# Design review: a minibinder for an SseB family protein

The target is an SseB family protein from Streptomycetaceae, or possibly one domain of it: MLGDFRRTAVLVPFDEHDSLWTADFGGVRWICAFSDEAALADFARARGEAGRVRTYRTVLGARLLDVMVPMLPGPAGVALDAGADGGMLFPPVAGIVPDAVAVDLGGSR

The starting design is an 88-residue minibinder: MRYTNMVEFLKSKEGKKFIKELREIGDTSKTYEESVKKAKKLGKKYKVDPLIQKALMNLIVYKWEDKEGKPYPPPMPLKEFPKFLKSQ

This is the structural model for those sequences.
């Protein structure tokens, strides 16, 4: 599953300021990613923010975990298909994100 | 003490011990169902917030496959996640 995610292209929305669409929970900044446009639309509607999504980009899961997560300030992870029954969280821990930003290894800033 | 902040939990002595024991459950369990049951009991022992526990389950459930070699689905849905994204 993690290896499959890393090789899967997912949709990553950007807000009206061309910033990554993120959400804060549990002290972690979660990059919102979606398996398809329907999942993205459902999530945006559930938040009442359907008009705030300016665009999205297709990104490999590996790029999200290995490049984009480390670019964010502080502890970050990926929330795939949030709001759906099959949604998943990829937390900032060893084995999921690079060791340098894995919170359980003391790597977060 | 019950943790509601994932970062504070992961940095704590209790959180590091929980992660070590969780990985050990994944290494020693014989079935997906056994691993999930043991992990839930571990979460109760450490009084881990259910959503924090769900996020950390991904450390062990990715290794499980059924008899056809297919991955099992995640053990808990994230339907509650949008509620946490709307902060006061």
């Amino acid at each position: 599953m993690l290896g499959d995610f890393r090789r899967t292209a997912v949709l990553v929305p950007f807000d009206e300021h061309d910033s990554l669409w993120t959400a804060d929970f549990g002290g972690v900044r979660w990059i919102c990613a979606f398996s398809d446009e329907a999942a993205l639309a459902d999530f945006a509607r559930a938040r009442g923010e359907a008009g705030r999504v300016r665009t999205y980009r297709t990104v490999l899961g590996a790029r999200l975990l290995d490049v984009m997560v480390p670019m964010l300030p502080g502890p970050a992870g990926v929330a795939l298909d949030a709001g759906a029954d099959g949604g998943m969280l990829f937390p900032p821990v060893a084995g999921i994100v690079p060791d340098a930003v894995a919170v359980d290894l003391g790597g977060s800033r | 003490m019950r943790y509601t902040n994932m970062v504070e939990f992961l940095k704590s002595k209790e959180g590091k011990k929980f992660i070590k024991e969780l990985r050990e459950i994944g290494d020693t369990s014989k079935t997906y169902e056994e691993s999930v049951k043991k992990a839930k009991k571990l979460g109760k022992k450490y009084k881990v917030d259910p959503l924090i526990q769900k996020a950390l389950m991904n450390l062990i459930v990715y290794k499980w496959e059924d008899k056809e070699g297919k991955p099992y689905p995640p053990p808990m849905p994230l339907k509650e996640f949008p509620k946490f994204l709307k902060s006061q």

All structures and binding effects here are computed, not measured, and may be mistaken.

The site at the outset is largely hydrophobic. Binder helix 1 lies against target Gly26, Val28, Trp30 and Val103, and helix 2 reaches target Ala94 and Asp104. Helix 4 covers target Met88, Leu89, Val93 and Ile96, while helix 5 meets target Phe25, Phe43 and Gly83.

Each swap changes a binder residue. Each mutant is built on, and compared with, the parent sequence, meaning the best design so far.

## p.Asn5Leu + p.Lys16Glu + p.Leu59Met

Of the two, the parent sequence and this mutant, the better predicted binder is the parent, by far. The mutant finds no reliable pose. In helix 4, Leu59 rests on target Val93 and Ile96, which flexible methionine may fit less well. Glu16 puts a negative charge near target Asp104, and Asn5 only grazes target Gly26 and Gly27. No single swap can be blamed.

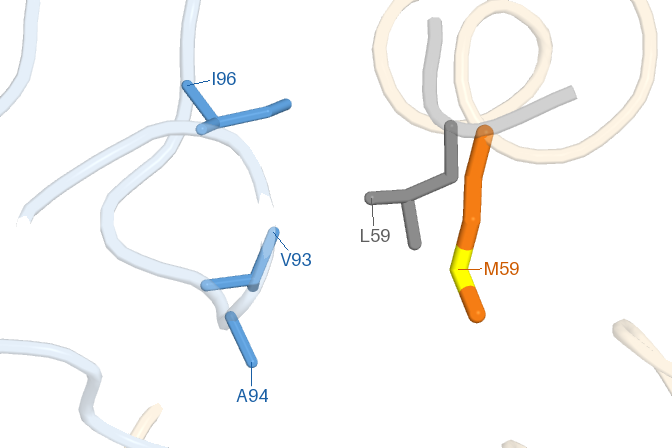
p.Leu59Met overlaid on the parent's pose near target Val93, Ala94 and Ile96, with the old side chain gray, the new one orange and target residues blue. Dashes in these pictures mark polar contacts in a single prediction; the description keeps to bonds found in a majority of the models.

## p.Leu10Gln + p.Pro77Lys + p.Pro82Val

Under this mutant, interaction with the target is predicted to be strongly disfavoured, with no dependable binding position. Leu10 in helix 1 covers target Val93 and Val103, a greasy patch that offers glutamine little to hydrogen-bond with. Replacing the prolines, Pro77 beside target Asp85 and Pro82 against target Phe43 and Gly83, could also loosen the start of helix 5.

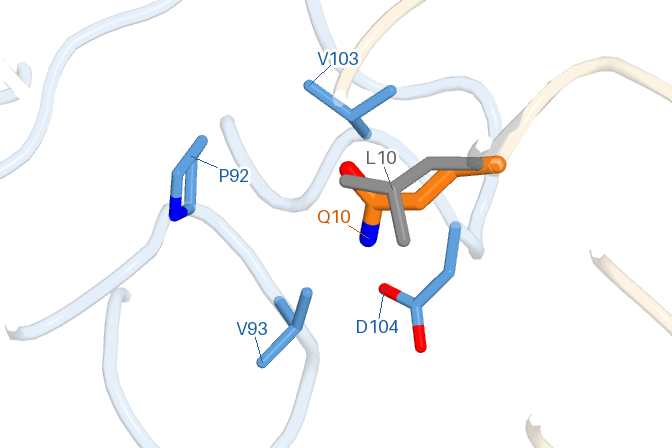
p.Leu10Gln overlaid on the parent's pose near target Pro92, Val93, Val103 and Asp104.

## p.Leu56Asp + p.Asn58Glu + p.Phe84Leu

Predicted verdict on this mutant: a large loss. Its placement is unresolved. Asp56 brings charge close to nonpolar target Pro91 and Val93. Asn58 hydrogen-bonds to the backbone of target Leu89, and glutamate has no side-chain donor to replace its amide. Leu84 also removes a ring from target Phe25. Any of these could contribute.

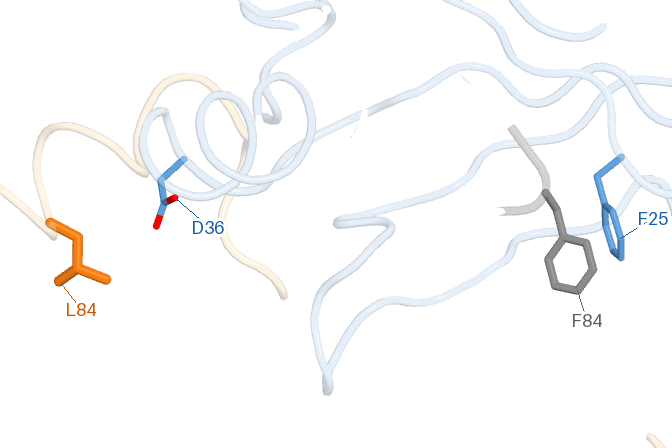
p.Phe84Leu overlaid on the parent's pose near target Phe25 and Asp36.

## p.Tyr62Phe

Between the parent sequence and p.Tyr62Phe, the better predicted binder is the mutant. This helix 4 ring keeps target Met1 and Leu2 but exchanges Met88 for Phe90 and Ile96. Dropping the hydroxyl probably lets it settle among hydrophobic side chains without burying a polar group. Binder Met6 and Leu78 stop resting on target Gly26 and Gly87, respectively. The swap is carried forward.

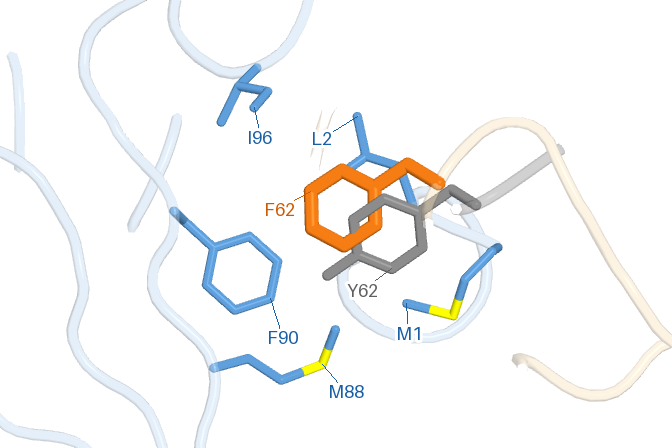
p.Tyr62Phe with target Met1, Leu2, Met88, Phe90 and Ile96.

## p.Ala55Lys + p.Lys86Tyr

With these swaps, interaction is expected to be heavily disfavoured, and no convincing complex forms. Ala55 in helix 4 sits against target Leu89, where there may be no room for a long, charged side chain. Lys86 in helix 5 only brushes target Arg47, making it the less obvious suspect.

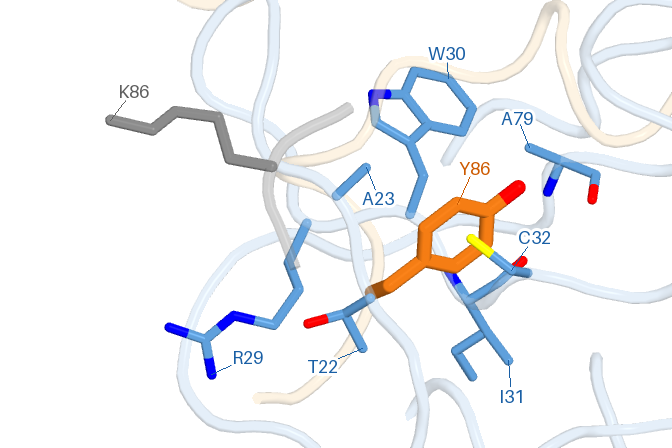
p.Lys86Tyr overlaid on the parent's pose near target Thr22, Ala23, Arg29 and Trp30.

## p.Ile19Lys + p.Phe81Leu

The computed verdict on this pair: a loss. Lys19 in helix 2 forms a salt bridge with target Asp104 but gives up isoleucine's contact with target Val93. Binder Arg23 loses both its own bridge to Asp104 and its hydrogen bond to target Ala94, suggesting that the lysine displaces a better partner. In helix 5, Leu81 keeps target Phe25 and Ala82 but no longer reaches Leu89.

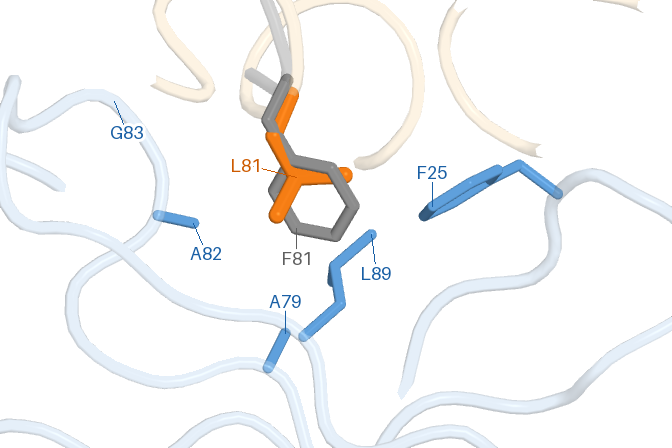
p.Phe81Leu with target Phe25, Ala82, Gly83 and Leu89.

## p.Leu51Val + p.Trp64Tyr + p.Pro82Thr

Of the parent sequence and this mutant, the parent is modelled as the better binder. Val51 still meets target Phe25, and neither residue at binder position 64 has a lasting target contact. Thr82 adds contact with target Phe43 and a hydrogen bond to the backbone of target Gly83. These contacts do not explain the decline; the smaller side chains in helix 4 may support the fold less well.

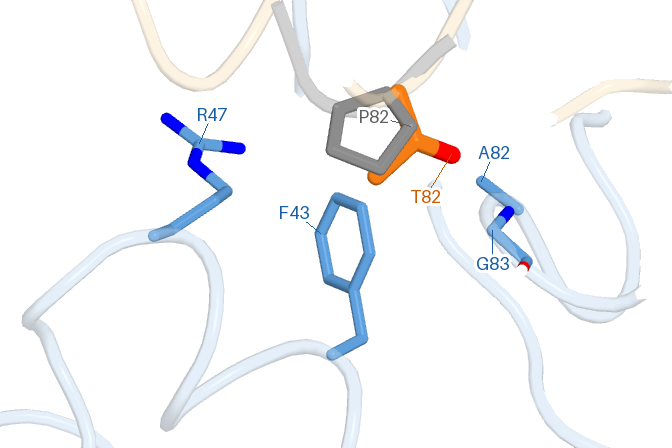
p.Pro82Thr with target Phe43, Arg47, Ala82 and Gly83.

## p.Lys11Val + p.Gly69Lys

Under this mutant, predicted interaction is sharply disfavoured, and the pose is uncertain. Lys11 lies against target Val103, whereas valine is shorter and suits a helix poorly. Gly69 makes no regular target contact, but its loop may need a backbone shape that only glycine adopts easily.

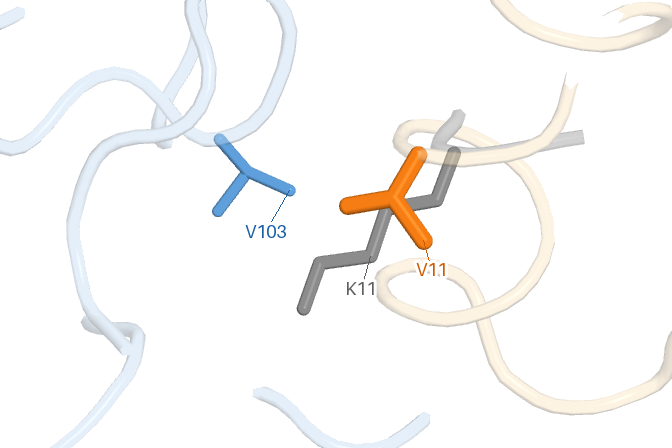
p.Lys11Val with target Val103.

## p.Met6Trp + p.Ser87Gln

Modelled verdict on these swaps: a loss. Trp6 in helix 1 keeps the backbone hydrogen bond to target Gly26 and the contacts with Val28 and Trp30, and also reaches Leu89 and Pro91. Binder Leu56 loses target Pro91, so the bulky ring may crowd the interface. Binder position 87 has no steady partner before or after. Extra contacts need not mean a better fit.

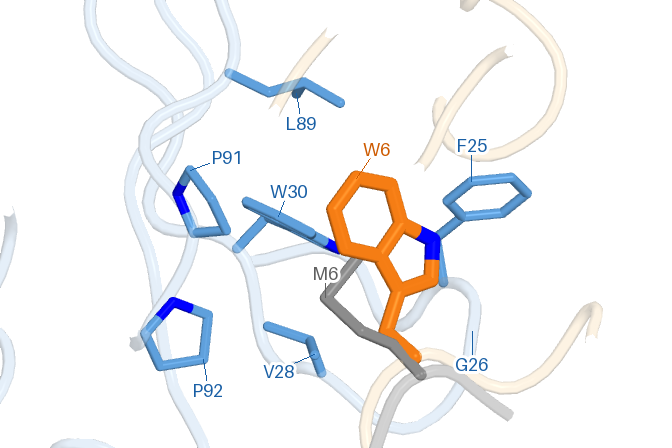
p.Met6Trp with target Gly26, Val28, Trp30, Leu89 and Pro91.

## p.Ala55Glu + p.Pro71Ala + p.Pro82Val

Of the two sequences, the parent is by far the better predicted binder. The mutant has no trustworthy pose. Glu55, like the earlier lysine, places bulk and charge against target Leu89, which suggests this position should stay small. However, the prolines contacting target Met1 and Gly83 also change, and Val82 has already appeared in a large predicted loss.

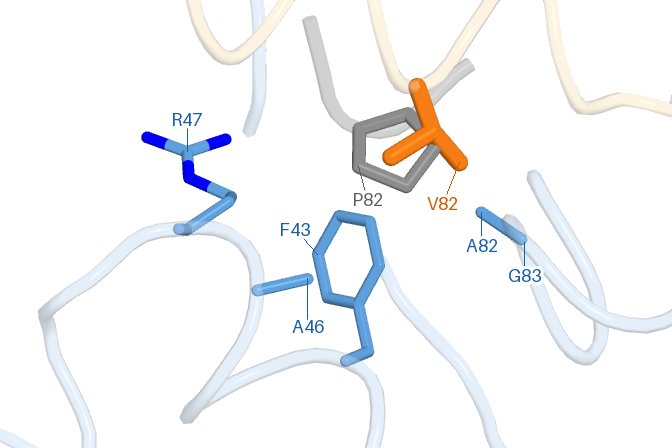
p.Pro82Val with target Phe43, Arg47, Ala82 and Gly83.

## p.Leu59Phe + p.Phe81Leu

Under this pair, interaction with the target is predicted to be essentially unaffected, so the parent sequence stays. Phe59 keeps target Ile96 but loses Val93, while Leu81 keeps target Ala82 and Leu89 but loses Phe25. Both remain hydrophobic, which may be enough here. Leu81 being tolerated points toward Lys19 in the earlier decline, without proving it.

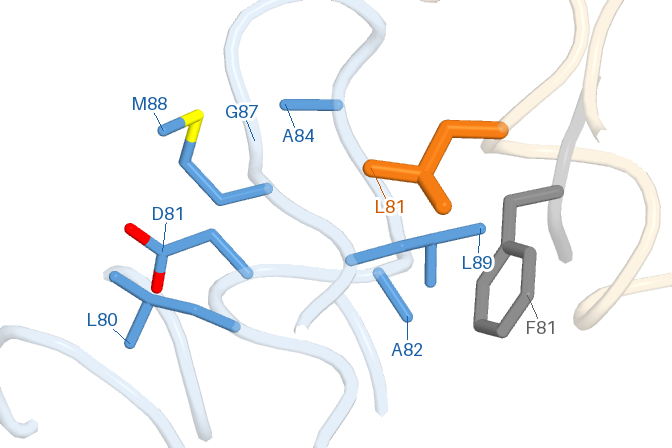
p.Phe81Leu with target Ala82, Gly87, Met88 and Leu89.

## p.Asn5Ser + p.Phe62Trp + p.Phe81Met

Predicted verdict on this trio: a loss. Ser5 gains a hydrogen bond to the backbone of target Gly26, and Trp62 meets the same target residues as phenylalanine. Met81 keeps target Ala82 and picks up Gly83, but leaves both Phe25 and Leu89. That thinner hydrophobic cover is a plausible cost, as is the extra bulk of Trp62.

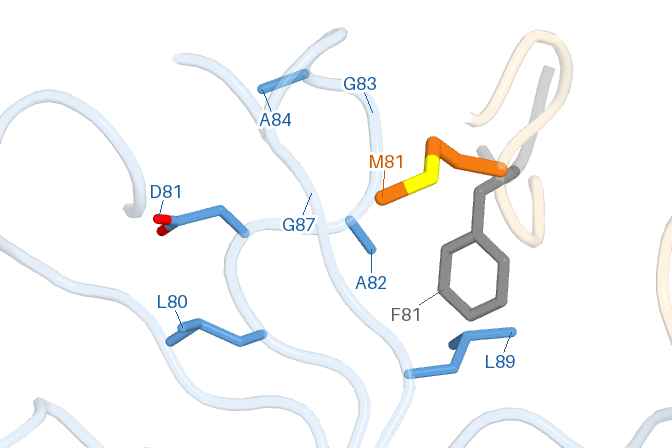
p.Phe81Met with target Ala82, Gly83, Gly87 and Leu89.

## p.Tyr32Phe + p.Asp66Glu

Set against the parent sequence, this mutant is the better predicted binder. Neither position 32 in helix 3 nor position 66 in helix 4 holds a target contact, before or after. Elsewhere, binder Leu78 and Lys79 gain target Gly87 and Asp85, while Pro71 leaves target Met1. The benefit is presumably indirect, perhaps because glutamate suits a helix better than aspartate. Both swaps are carried forward.

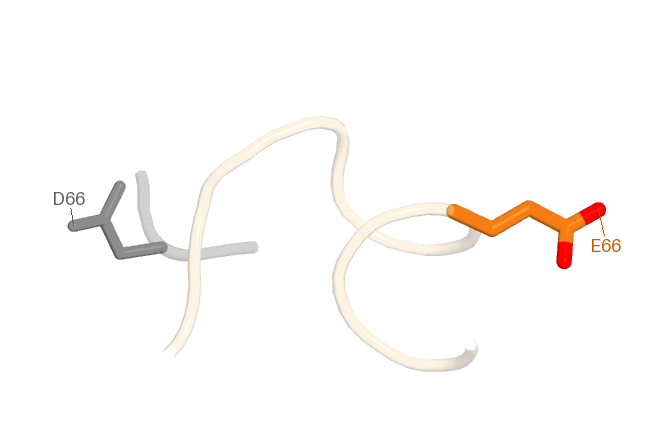
p.Asp66Glu, with the old binder overlaid on the new pose and no target residue close enough to draw.

## p.Asn5Asp + p.Leu59Phe + p.Ser87Lys

With this mutant, computed interaction is strongly disfavoured, and no clear binding mode emerges. Phe59, facing target Val93 and Ile96, was tolerated alongside Leu81, so it is not an obvious sole cause. Asp5 adds charge near target Gly26 and Gly27, and Lys87 replaces a serine with no regular partner. The contacts leave the cause open.

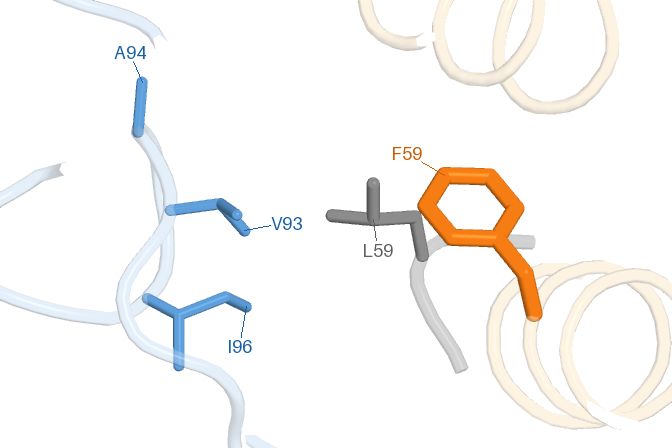
p.Leu59Phe overlaid on the parent's pose near target Val93, Ala94 and Ile96.

## p.Tyr72Lys

The predicted verdict on p.Tyr72Lys: a large loss. Neither side chain holds a steady target contact, yet the pose shifts. Binder Asn58 slips off target Met88 and Ile19 off target Asp104, while Val61 and Glu65 meet the target's N-terminus. The tyrosine may brace its own loop, or lysine may be repelled by nearby target Arg6.

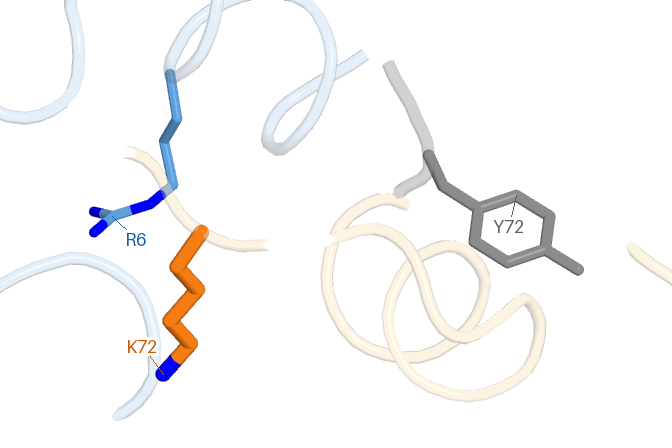
p.Tyr72Lys near target Arg6, with the old binder overlaid on the new pose.

## p.Lys11Arg + p.Pro71Ala + p.Pro82Leu

Of the two, the parent sequence and this mutant, the far better predicted binder is the mutant. None of these positions has a steady target contact in the parent. Now Arg11 lies against target Val103, while Ala71 and Leu82 only skim target Arg7 and Met71.

The pose shifts. Binder Val7 gains a backbone hydrogen bond to target Gly26, and helix 5 now sits by target Val59, Arg63, Val67 and Met68. Removing two prolines may permit this arrangement, but Ala71 and other replacements of Pro82 also occur in predicted losses, so no swap earns individual credit. All three are carried forward.

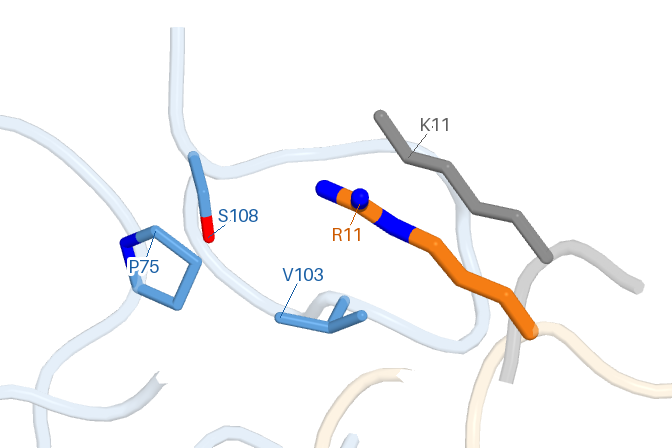
p.Lys11Arg with target Pro75, Val103 and Ser108.

## p.Asn58Tyr + p.Pro73Asp

Under this mutant, interaction is expected to be greatly disfavoured. The pose moves, and Tyr58 hydrogen-bonds to the backbone of target Gly87 instead of Leu89, also losing target Phe90. Asp73 abandons the proline's nonpolar contacts with target Leu60 and Ala62. Binder Met6 loses target Val28 and Pro91, suggesting that the disturbance spreads to helix 1.

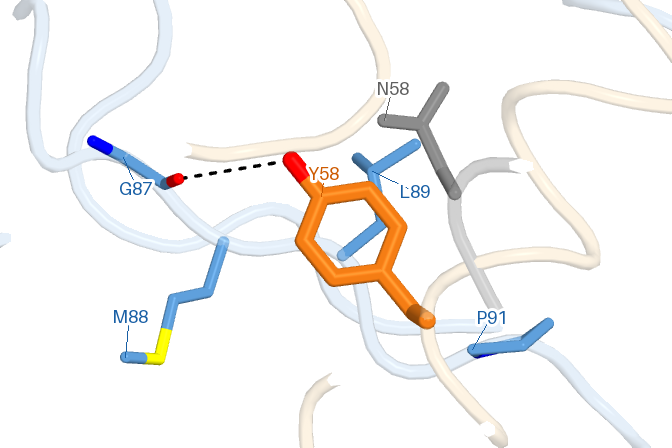
p.Asn58Tyr near target Gly87, Met88, Leu89 and Pro91, with the old binder overlaid on the new pose.

## The resulting design

The best design carries p.Lys11Arg + p.Tyr32Phe + p.Tyr62Phe + p.Asp66Glu + p.Pro71Ala + p.Pro82Leu and is predicted to bind far better than the starting design.

Its sequence is: MRYTNMVEFLRSKEGKKFIKELREIGDTSKTFEESVKKAKKLGKKYKVDPLIQKALMNLIVFKWEEKEGKAYPPPMPLKEFLKFLKSQ

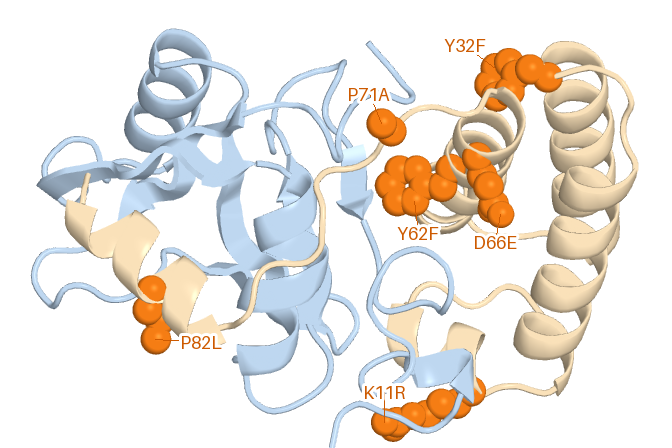
The whole final complex, with the target pale blue, the binder pale orange and side chains that differ from the start as orange spheres.

## What this target wants

The predictions favour a hydrophobic centre. Binder Met6 covers target Val28, Trp30 and Pro91, while Leu10, Leu56 and Leu59 surround target Val93. A small residue suits binder position 55, against target Leu89 and Pro91. Phenylalanine suits position 62, by target Phe90 and Ile96, and is the only improvement isolated by a single swap.

Polar anchors frame this centre in the model. Binder Met6 and Val7 bond through their backbones to target Gly26, Asn58 bonds to the backbone of target Leu89, and Arg23 engages target Ala94 and Asp104. Further along, the binder offers Tyr72 to target Arg6 and Arg7, Pro73 to target Leu60 and Ala62, and Phe81 to target Val59, Val67 and Met68. The predictions favour keeping Arg11, Ala71 and Leu82 together.

They argue most directly against lysine at binder position 72. More tentatively, because the swaps come in groups, they disfavour polar or charged side chains at binder positions 10, 55, 56 and 73, tryptophan at 6 or 62, replacing Asn58, and a lysine at 19 competing for target Asp104.